# A minibinder against an AsnC/Lrp ligand-binding domain

The target was an AsnC/Lrp transcription regulator ligand-binding domain protein from the Terrabacteria group, and the binder had 72 residues.

Target sequence: MVQAYVFIQAAMGKPSAVAEALRKLPEVRSAVVVTGPYDVIALVEADDLQVLGRVITEKIQTIEGVERTLTSLVTGI

Starting design: SNGLLYNVTINMFDPEGFLALIFIMEFVIANEGITEDEVIAEAERLIPGMSPKLKRKVLREARAVWRQIRAQ

This is the structural model for those sequences.
């Protein structure tokens, strides 16, 4: 199991819709709208790093309104 | 996992660039003695068709991955 915090910048007016779409994904443990330089933080889990990378690129980065992501991966847990 | 915690931040929105950096992260973790130059060489092998602008960003992030795991 690997985890990542994905910090998302969303288009104007989209943060709540992005968080809602993220929460529907089975790999997303939580997603919250936040203040600061990012709009949404998602906690993502996957079996390994290759699966995690595909979830982020294929399922998260493709959500309407997602404009930038910063991914902080946690390994060794 | 060997019980060491690797907190690695990747700033890459391009899907192919992101997957290359995931591979680079695994490559660095698996090769304890790897140098920054060896990481850059491997990153360049993964991205031969990328635009010059995107390639520069991928290589910058690959150095950042190596530094987060091996430097200091």
């Amino acid at each position: 199991m690997v985890q990542a915090y994905v910090f998302i910048q969303a288009a104007m007016g989209k943060p709540s819709a992005v968080a809602e779409a993220l929460r529907k994904l089975p790999e997303v443990r939580s997603a919250v709208v936040v203040t600061g330089p990012y709009d949404v933080i998602a906690l993502v889990e996957a079996d390994d790093l290759q699966v995690l990378g595909r979830v982020i690129t294929e399922k998260i980065q493709t959500i309407e309104g997602v404009e930038r992501t910063l991914t902080s991966l946690v390994t060794g847990i | 996992s060997n019980g060491l915690l690797y907190n690695v931040t990747i700033n890459m929105f391009d899907p192919e660039g992101f997957l290359a950096l995931i591979f680079i992260m695994e490559f660095v973790i698996a090769n304890e003695g790897i140098t920054e130059d060896e990481v850059i060489a491997e990153a360049e092998r993964l991205i031969p068709g990328m635009s010059p602008k995107l390639k520069r960003k991928v290589l910058r992030e690959a150095r950042a991955v190596w530094r987060q795991i091996r430097a200091q």

The binder's first strand lay alongside a target strand, with backbone hydrogen bonds joining binder Y6, V8 and I10 to target T75, L73 and T71, respectively. The following loop reached target Q61 and V66 through L70, and the binder's first helix rested on the target's helical surface from L49 to T57.

All structures and outcomes here were computed predictions, not laboratory measurements. Each mutant was made from and compared with the best design so far, called the reference.

## F to R at position 23

With F to R at position 23, expected binding was on par with the starting design's. Both side chains only grazed target Q50, so there was apparently little to lose. The reference stayed unchanged.

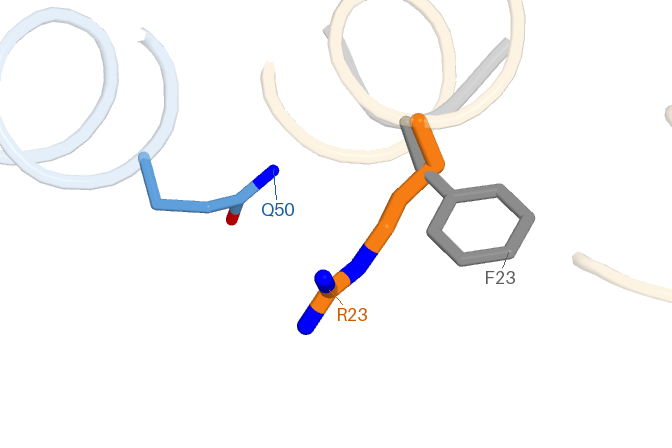
F to R at position 23, with the old side chain gray, the new one orange and target Q50 blue. In every panel, a dashed line is a polar contact in that particular model; some don't hold up in repeat predictions, and the text doesn't count them.

## I to P at position 10

The mutant with I to P at position 10 was predicted to bind far less tightly than the reference. I10 had paired with target T71 and packed against L73, whereas the mutant could not be placed reliably. Proline lacks an amide hydrogen and probably disrupted the strand pairing.

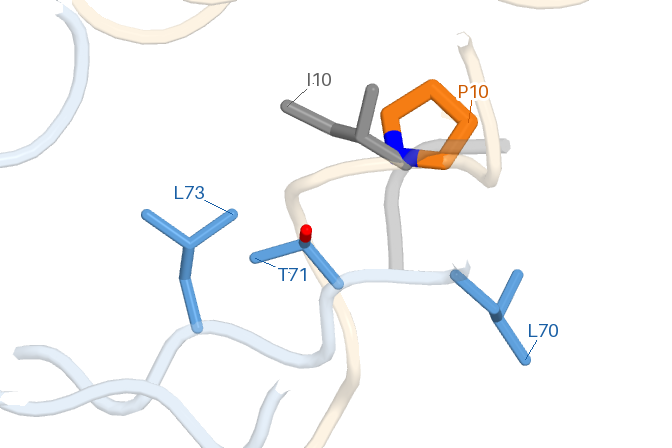
I to P at position 10, overlaid on the reference pose beside target L70, T71 and L73.

## L to S at position 4 and I to Y at position 22

Computationally, the binder carrying L to S at position 4 and I to Y at position 22 bound much less favorably. L4 had skimmed target T75 and G76, while I22 had rested on target L49. No dependable pose emerged. Tyrosine may have crowded the helices, but neither mutation was tested alone.

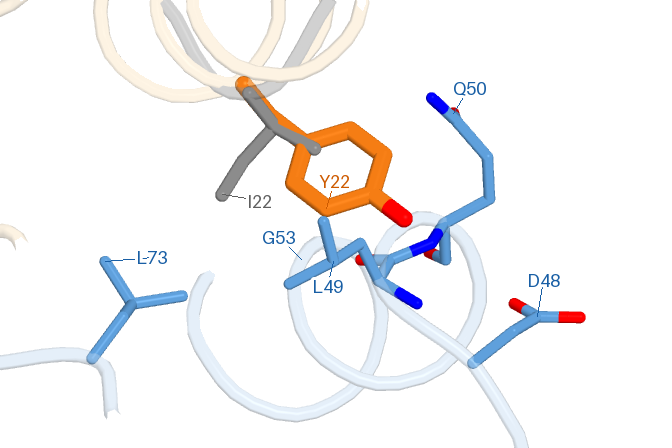
I to Y at position 22, overlaid on the reference pose near target L49, Q50 and L73.

## G to H at position 3 and I to G at position 10

Changing G to H at position 3 and I to G at position 10 made predicted binding far worse. G3 had only brushed target G76, and the mutant's placement was uncertain. Glycine at 10 removed the side chain that had covered target L73 and may have loosened the strand, although histidine could also have contributed.

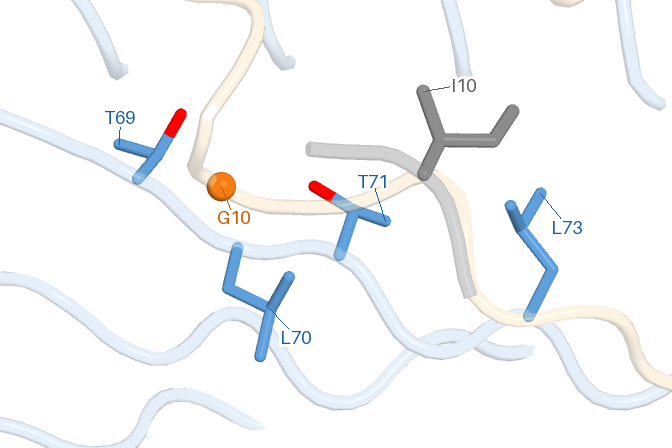
I to G at position 10, overlaid on the reference pose beside target T71 and L73.

## F to W at position 18

For F to W at position 18, expected binding was far weaker than the reference's. F18 had nestled against target G53, I56, T57 and T71, where helix met strand. The mutant had no convincing pose, suggesting that the larger ring suited this space poorly.

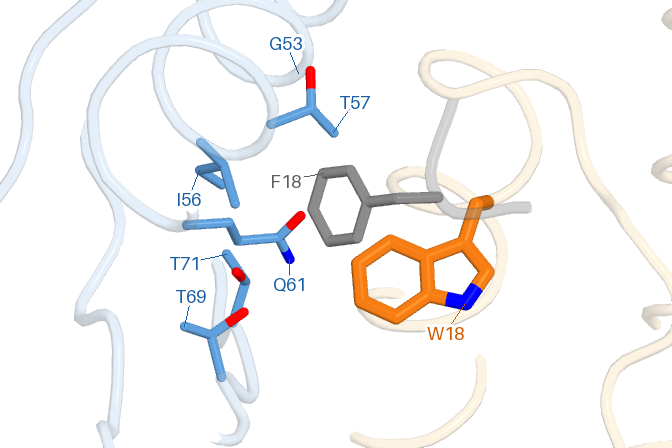
F to W at position 18, near target G53, I56, T57 and T71.

## V to F at position 8

The complex with V to F at position 8 was modelled as much less tight. V8 had bonded through its backbone to target L73, but the mutant found no reliable placement. An aromatic ring may have been too bulky here for the strands to pair.

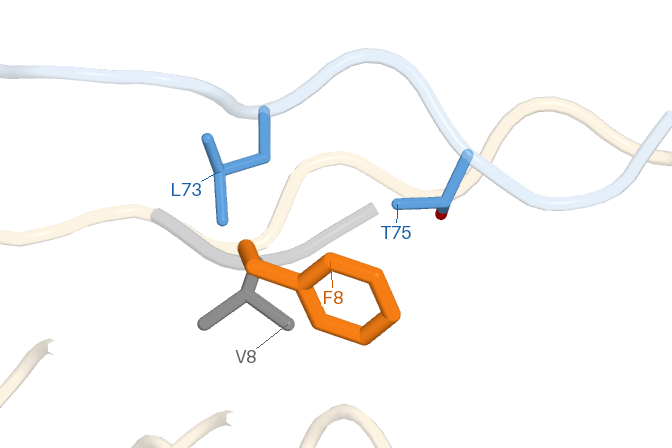
V to F at position 8, beside target L73 and T75.

## M to V at position 25

Computationally, the binder carrying M to V at position 25 bound more favorably, and it became the reference. Methionine had reached target L49, L73 and T75. Valine kept only L73, against which binder V8 now also packed. The compact side chain may have let helix and strand settle together around that leucine.

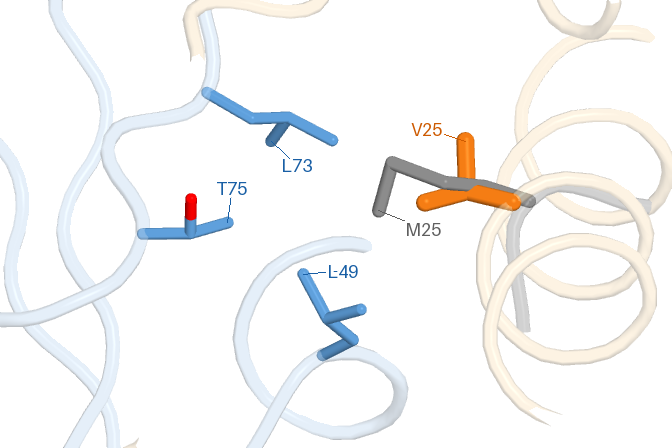
M to V at position 25, with target L49, L73 and T75.

## Y to L at position 6 and F to R at position 23

Changing Y to L at position 6 and F to R at position 23 made predicted binding far better, and both were carried forward. L6 kept backbone bonding and packing with target T75 and also reached I77, while R23 now leaned on target Q50. Binder L4 gained a backbone hydrogen bond with target I77, though binder V8 lost its packing on target L73.

Arginine's earlier neutrality pointed toward leucine and the extended pairing as the cause, but leucine was not tested alone.

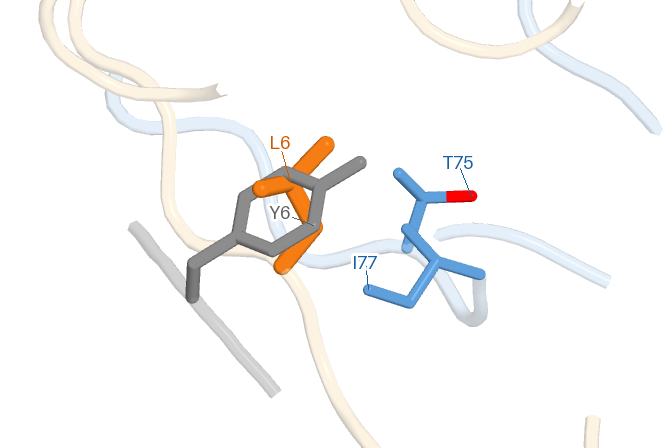
Y to L at position 6, beside target T75 and I77.

## F to Y at position 13 and F to D at position 18

With F to Y at position 13 and F to D at position 18, expected binding was far weaker. F13 had covered target Q61 and V66 through T69, and F18 the patch around target I56. No trustworthy pose remained. Burying a charged aspartate was plausibly costly, but tyrosine's share was unknown.

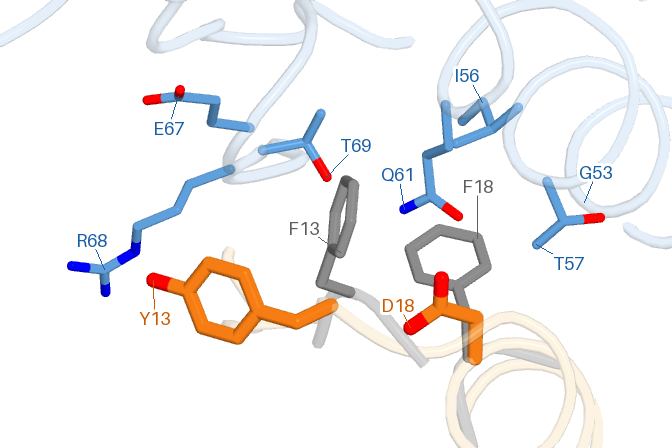
F to Y at position 13 and F to D at position 18, overlaid on the reference pose near target I56, T57, Q61 and R68.

## L to Q at position 6

The mutant with L to Q at position 6 was predicted to bind less tightly. Glutamine preserved backbone pairing with target T75 and contact with I77, but no longer packed on T75, which binder V8 now did. Binder L4 lost its backbone bond to target I77. A nonpolar side chain seemed to secure this end of the strand better.

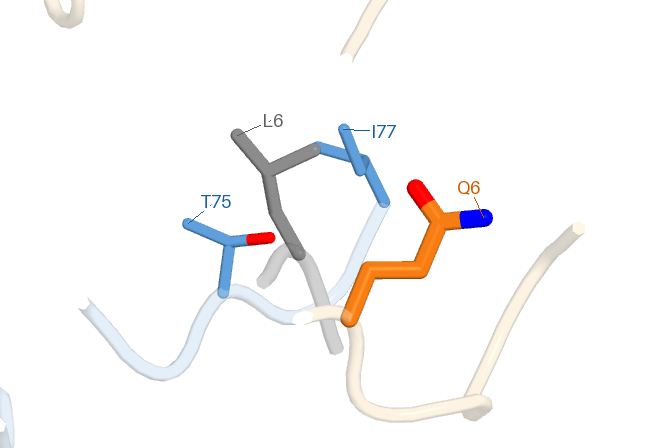
L to Q at position 6, beside target T75 and I77.

## I to V at position 34

Computationally, the binder carrying I to V at position 34 bound comparably to the reference. Neither loop residue made lasting contact with the target, and the mutation was not retained.

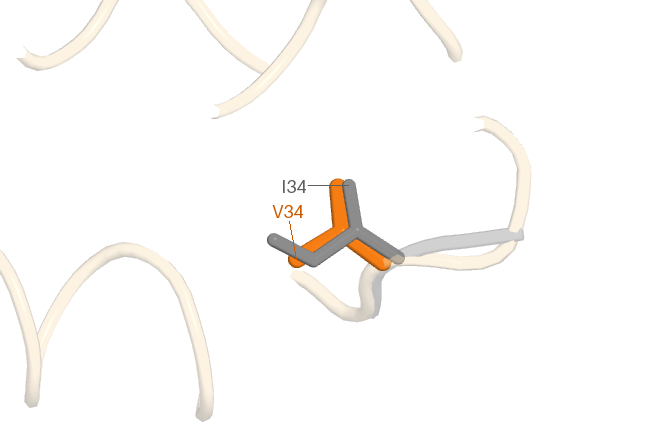
I to V at position 34, with no target residue close enough to draw.

## F to K at position 13

Changing F to K at position 13 made predicted binding far worse. The ring's broad coverage shrank to glancing contacts with target Q61 and E67. Binder M12 lost its hydrogen bond to target Q61, and binder L19 its packing on target T57. Despite new packing elsewhere, a flexible, charged chain apparently could not replace the flat ring.

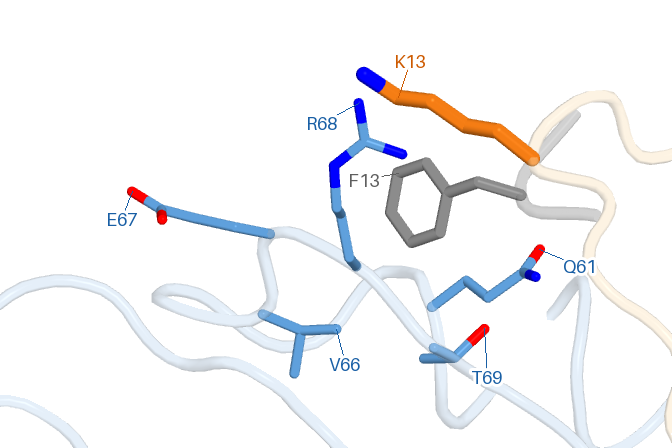
F to K at position 13, with target Q61 and V66 through T69.

## N to D at position 7

For N to D at position 7, expected binding was weaker than the reference's. Both residues hydrogen-bonded to target S72, so the contacts did not explain the decline. A charge may have been costly to shield from water here.

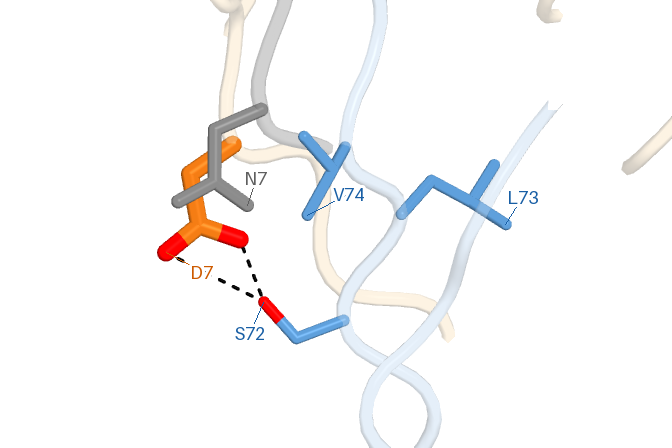
N to D at position 7, beside target S72, L73 and V74.

## N to I at position 7

The complex with N to I at position 7 was modelled as tighter, and this mutant became the reference. Isoleucine gave up the hydrogen bond to target S72 and lay lightly against S72, L73 and V74. Binder T9 took over bonding to that serine, while binder M12 lost its bond to target Q61. Isoleucine, branched next to the backbone, favors strands and may have steadied this one.

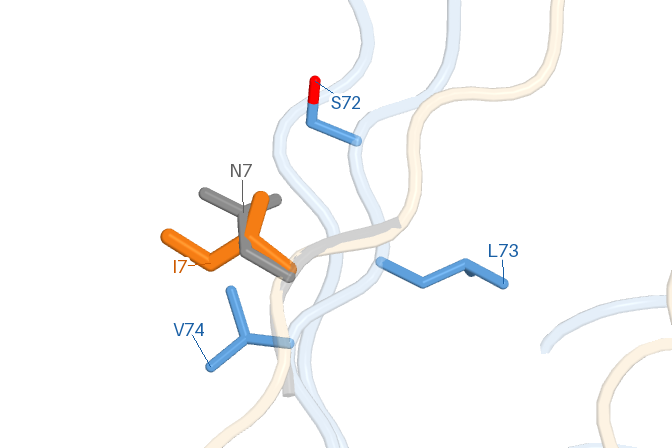
N to I at position 7, beside target S72, L73 and V74.

## I to E at position 10

Computationally, the binder carrying I to E at position 10 bound far less favorably and had no well-defined pose. Glutamate could in principle still pair with target T71, so the likelier problem was a charge where isoleucine had met target L73.

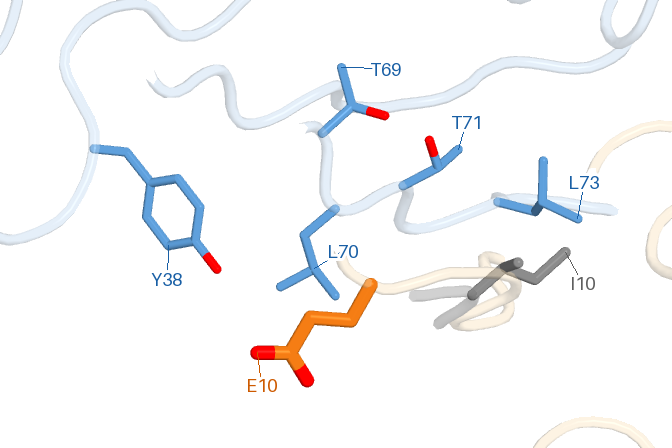
I to E at position 10, overlaid on the reference pose near target Y38, T71 and L73.

## T to H at position 9 and F to I at position 13

Changing T to H at position 9 and F to I at position 13 made predicted binding much worse. H9 kept the hydrogen bond to target S72, but neither it nor binder N11 packed on target L70 any longer. I13 touched target Q61 but left V66 through T69 uncovered. Either loss could have mattered.

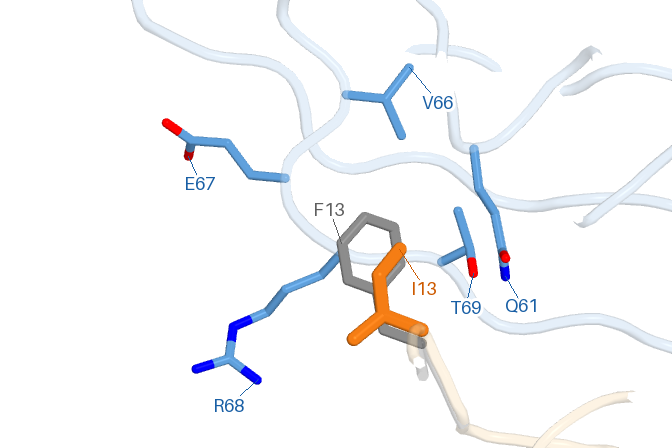
F to I at position 13, with target Q61 and V66 through T69.

## I to Q at position 22

With I to Q at position 22, expected binding was far weaker. I22 had sat against target L49, Q50 and L73, and the mutant could not be positioned with confidence. A polar amide was probably a poor partner for those leucines.

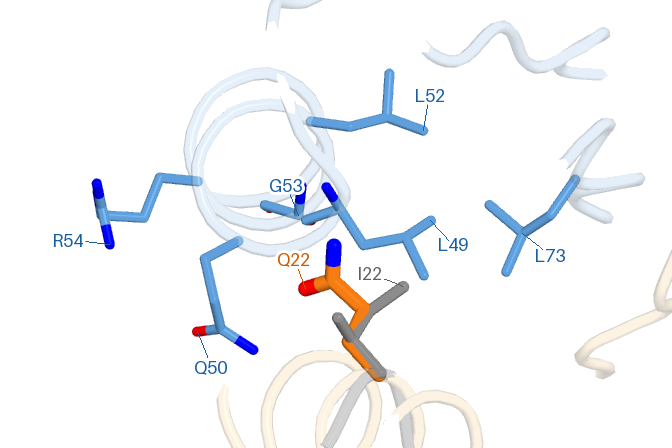
I to Q at position 22, overlaid on the reference pose near target L49, Q50 and L73.

## I to L at position 7 and V to L at position 8

The mutant with I to L at position 7 and V to L at position 8 was predicted to bind far less tightly. L7 gained packing on target S72 and V74, and L8 on target L73. However, binder L4 lost its hold on target I77, and binder I22 its contact with target L73. The leucines together may have improved local packing at the expense of the wider fit.

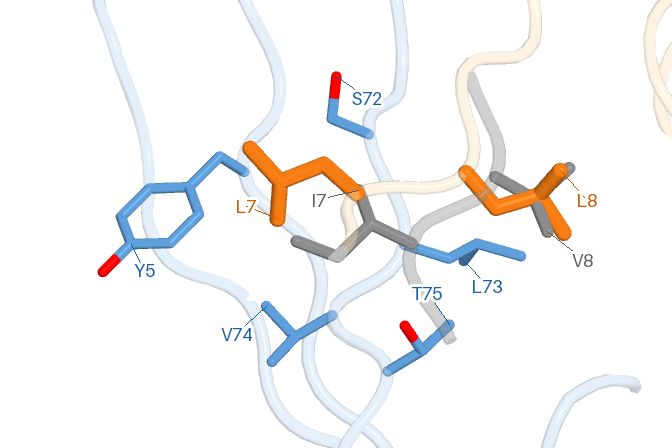
I to L at position 7 and V to L at position 8, beside target S72 through T75.

## F to W at position 18, revisited

Computationally, F to W at position 18 compared very unfavorably with the updated reference. Tryptophan kept phenylalanine's contacts with target G53, I56, T57 and T71. Binder F13, however, lost its packing on target T69 and its bond to Q61, which binder M12 took up, and binder L19 came off target T57. The larger ring seemed to displace its neighbors.

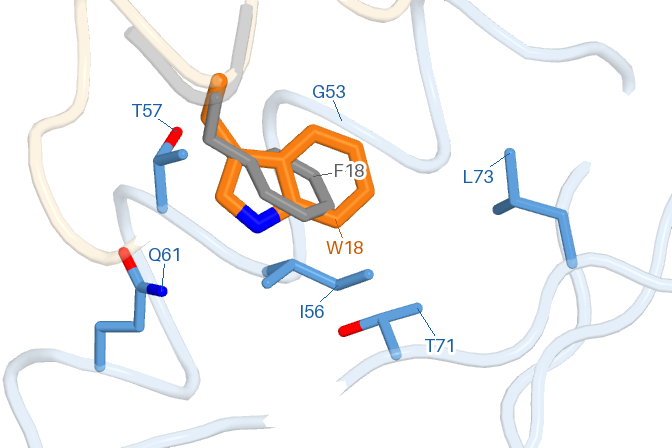
F to W at position 18, near target G53, I56, T57, Q61 and T71.

## The final design and what the target favored

The best design combined Y to L at position 6, N to I at position 7, F to R at position 23 and M to V at position 25. Its interface was confidently modelled, and its predicted binding was far better than the starting design's.

Final sequence: SNGLLLIVTINMFDPEGFLALIRIVEFVIANEGITEDEVIAEAERLIPGMSPKLKRKVLREARAVWRQIRAQ

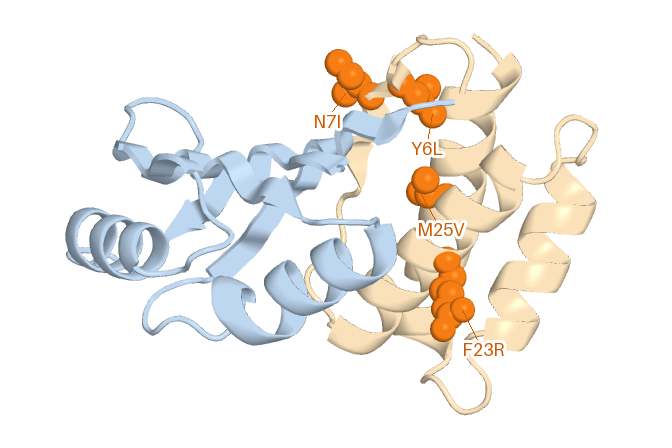
The final complex, with the target pale blue, the binder pale orange and side chains that differ from the start as orange spheres.

The predictions favored a binder that paired its backbone along target T71 to I77, with leucine at position 6, isoleucine at 7 and 10, and a small valine at 8. They favored phenylalanine at 13 over target Q61 and V66 through T69, and at 18 between the target's helix and strand. Isoleucine at 22 and a compact valine at 25 completed the nonpolar cover around target L73, while binder positions 23 and 34 tolerated the changes tried.

The predictions disfavored proline at 10, charge at 7, 10 or 13, glutamine at 6 or 22, and added aromatic bulk at 8 or 18. Side chains that fitted alongside their neighbors appeared to matter more than sheer size.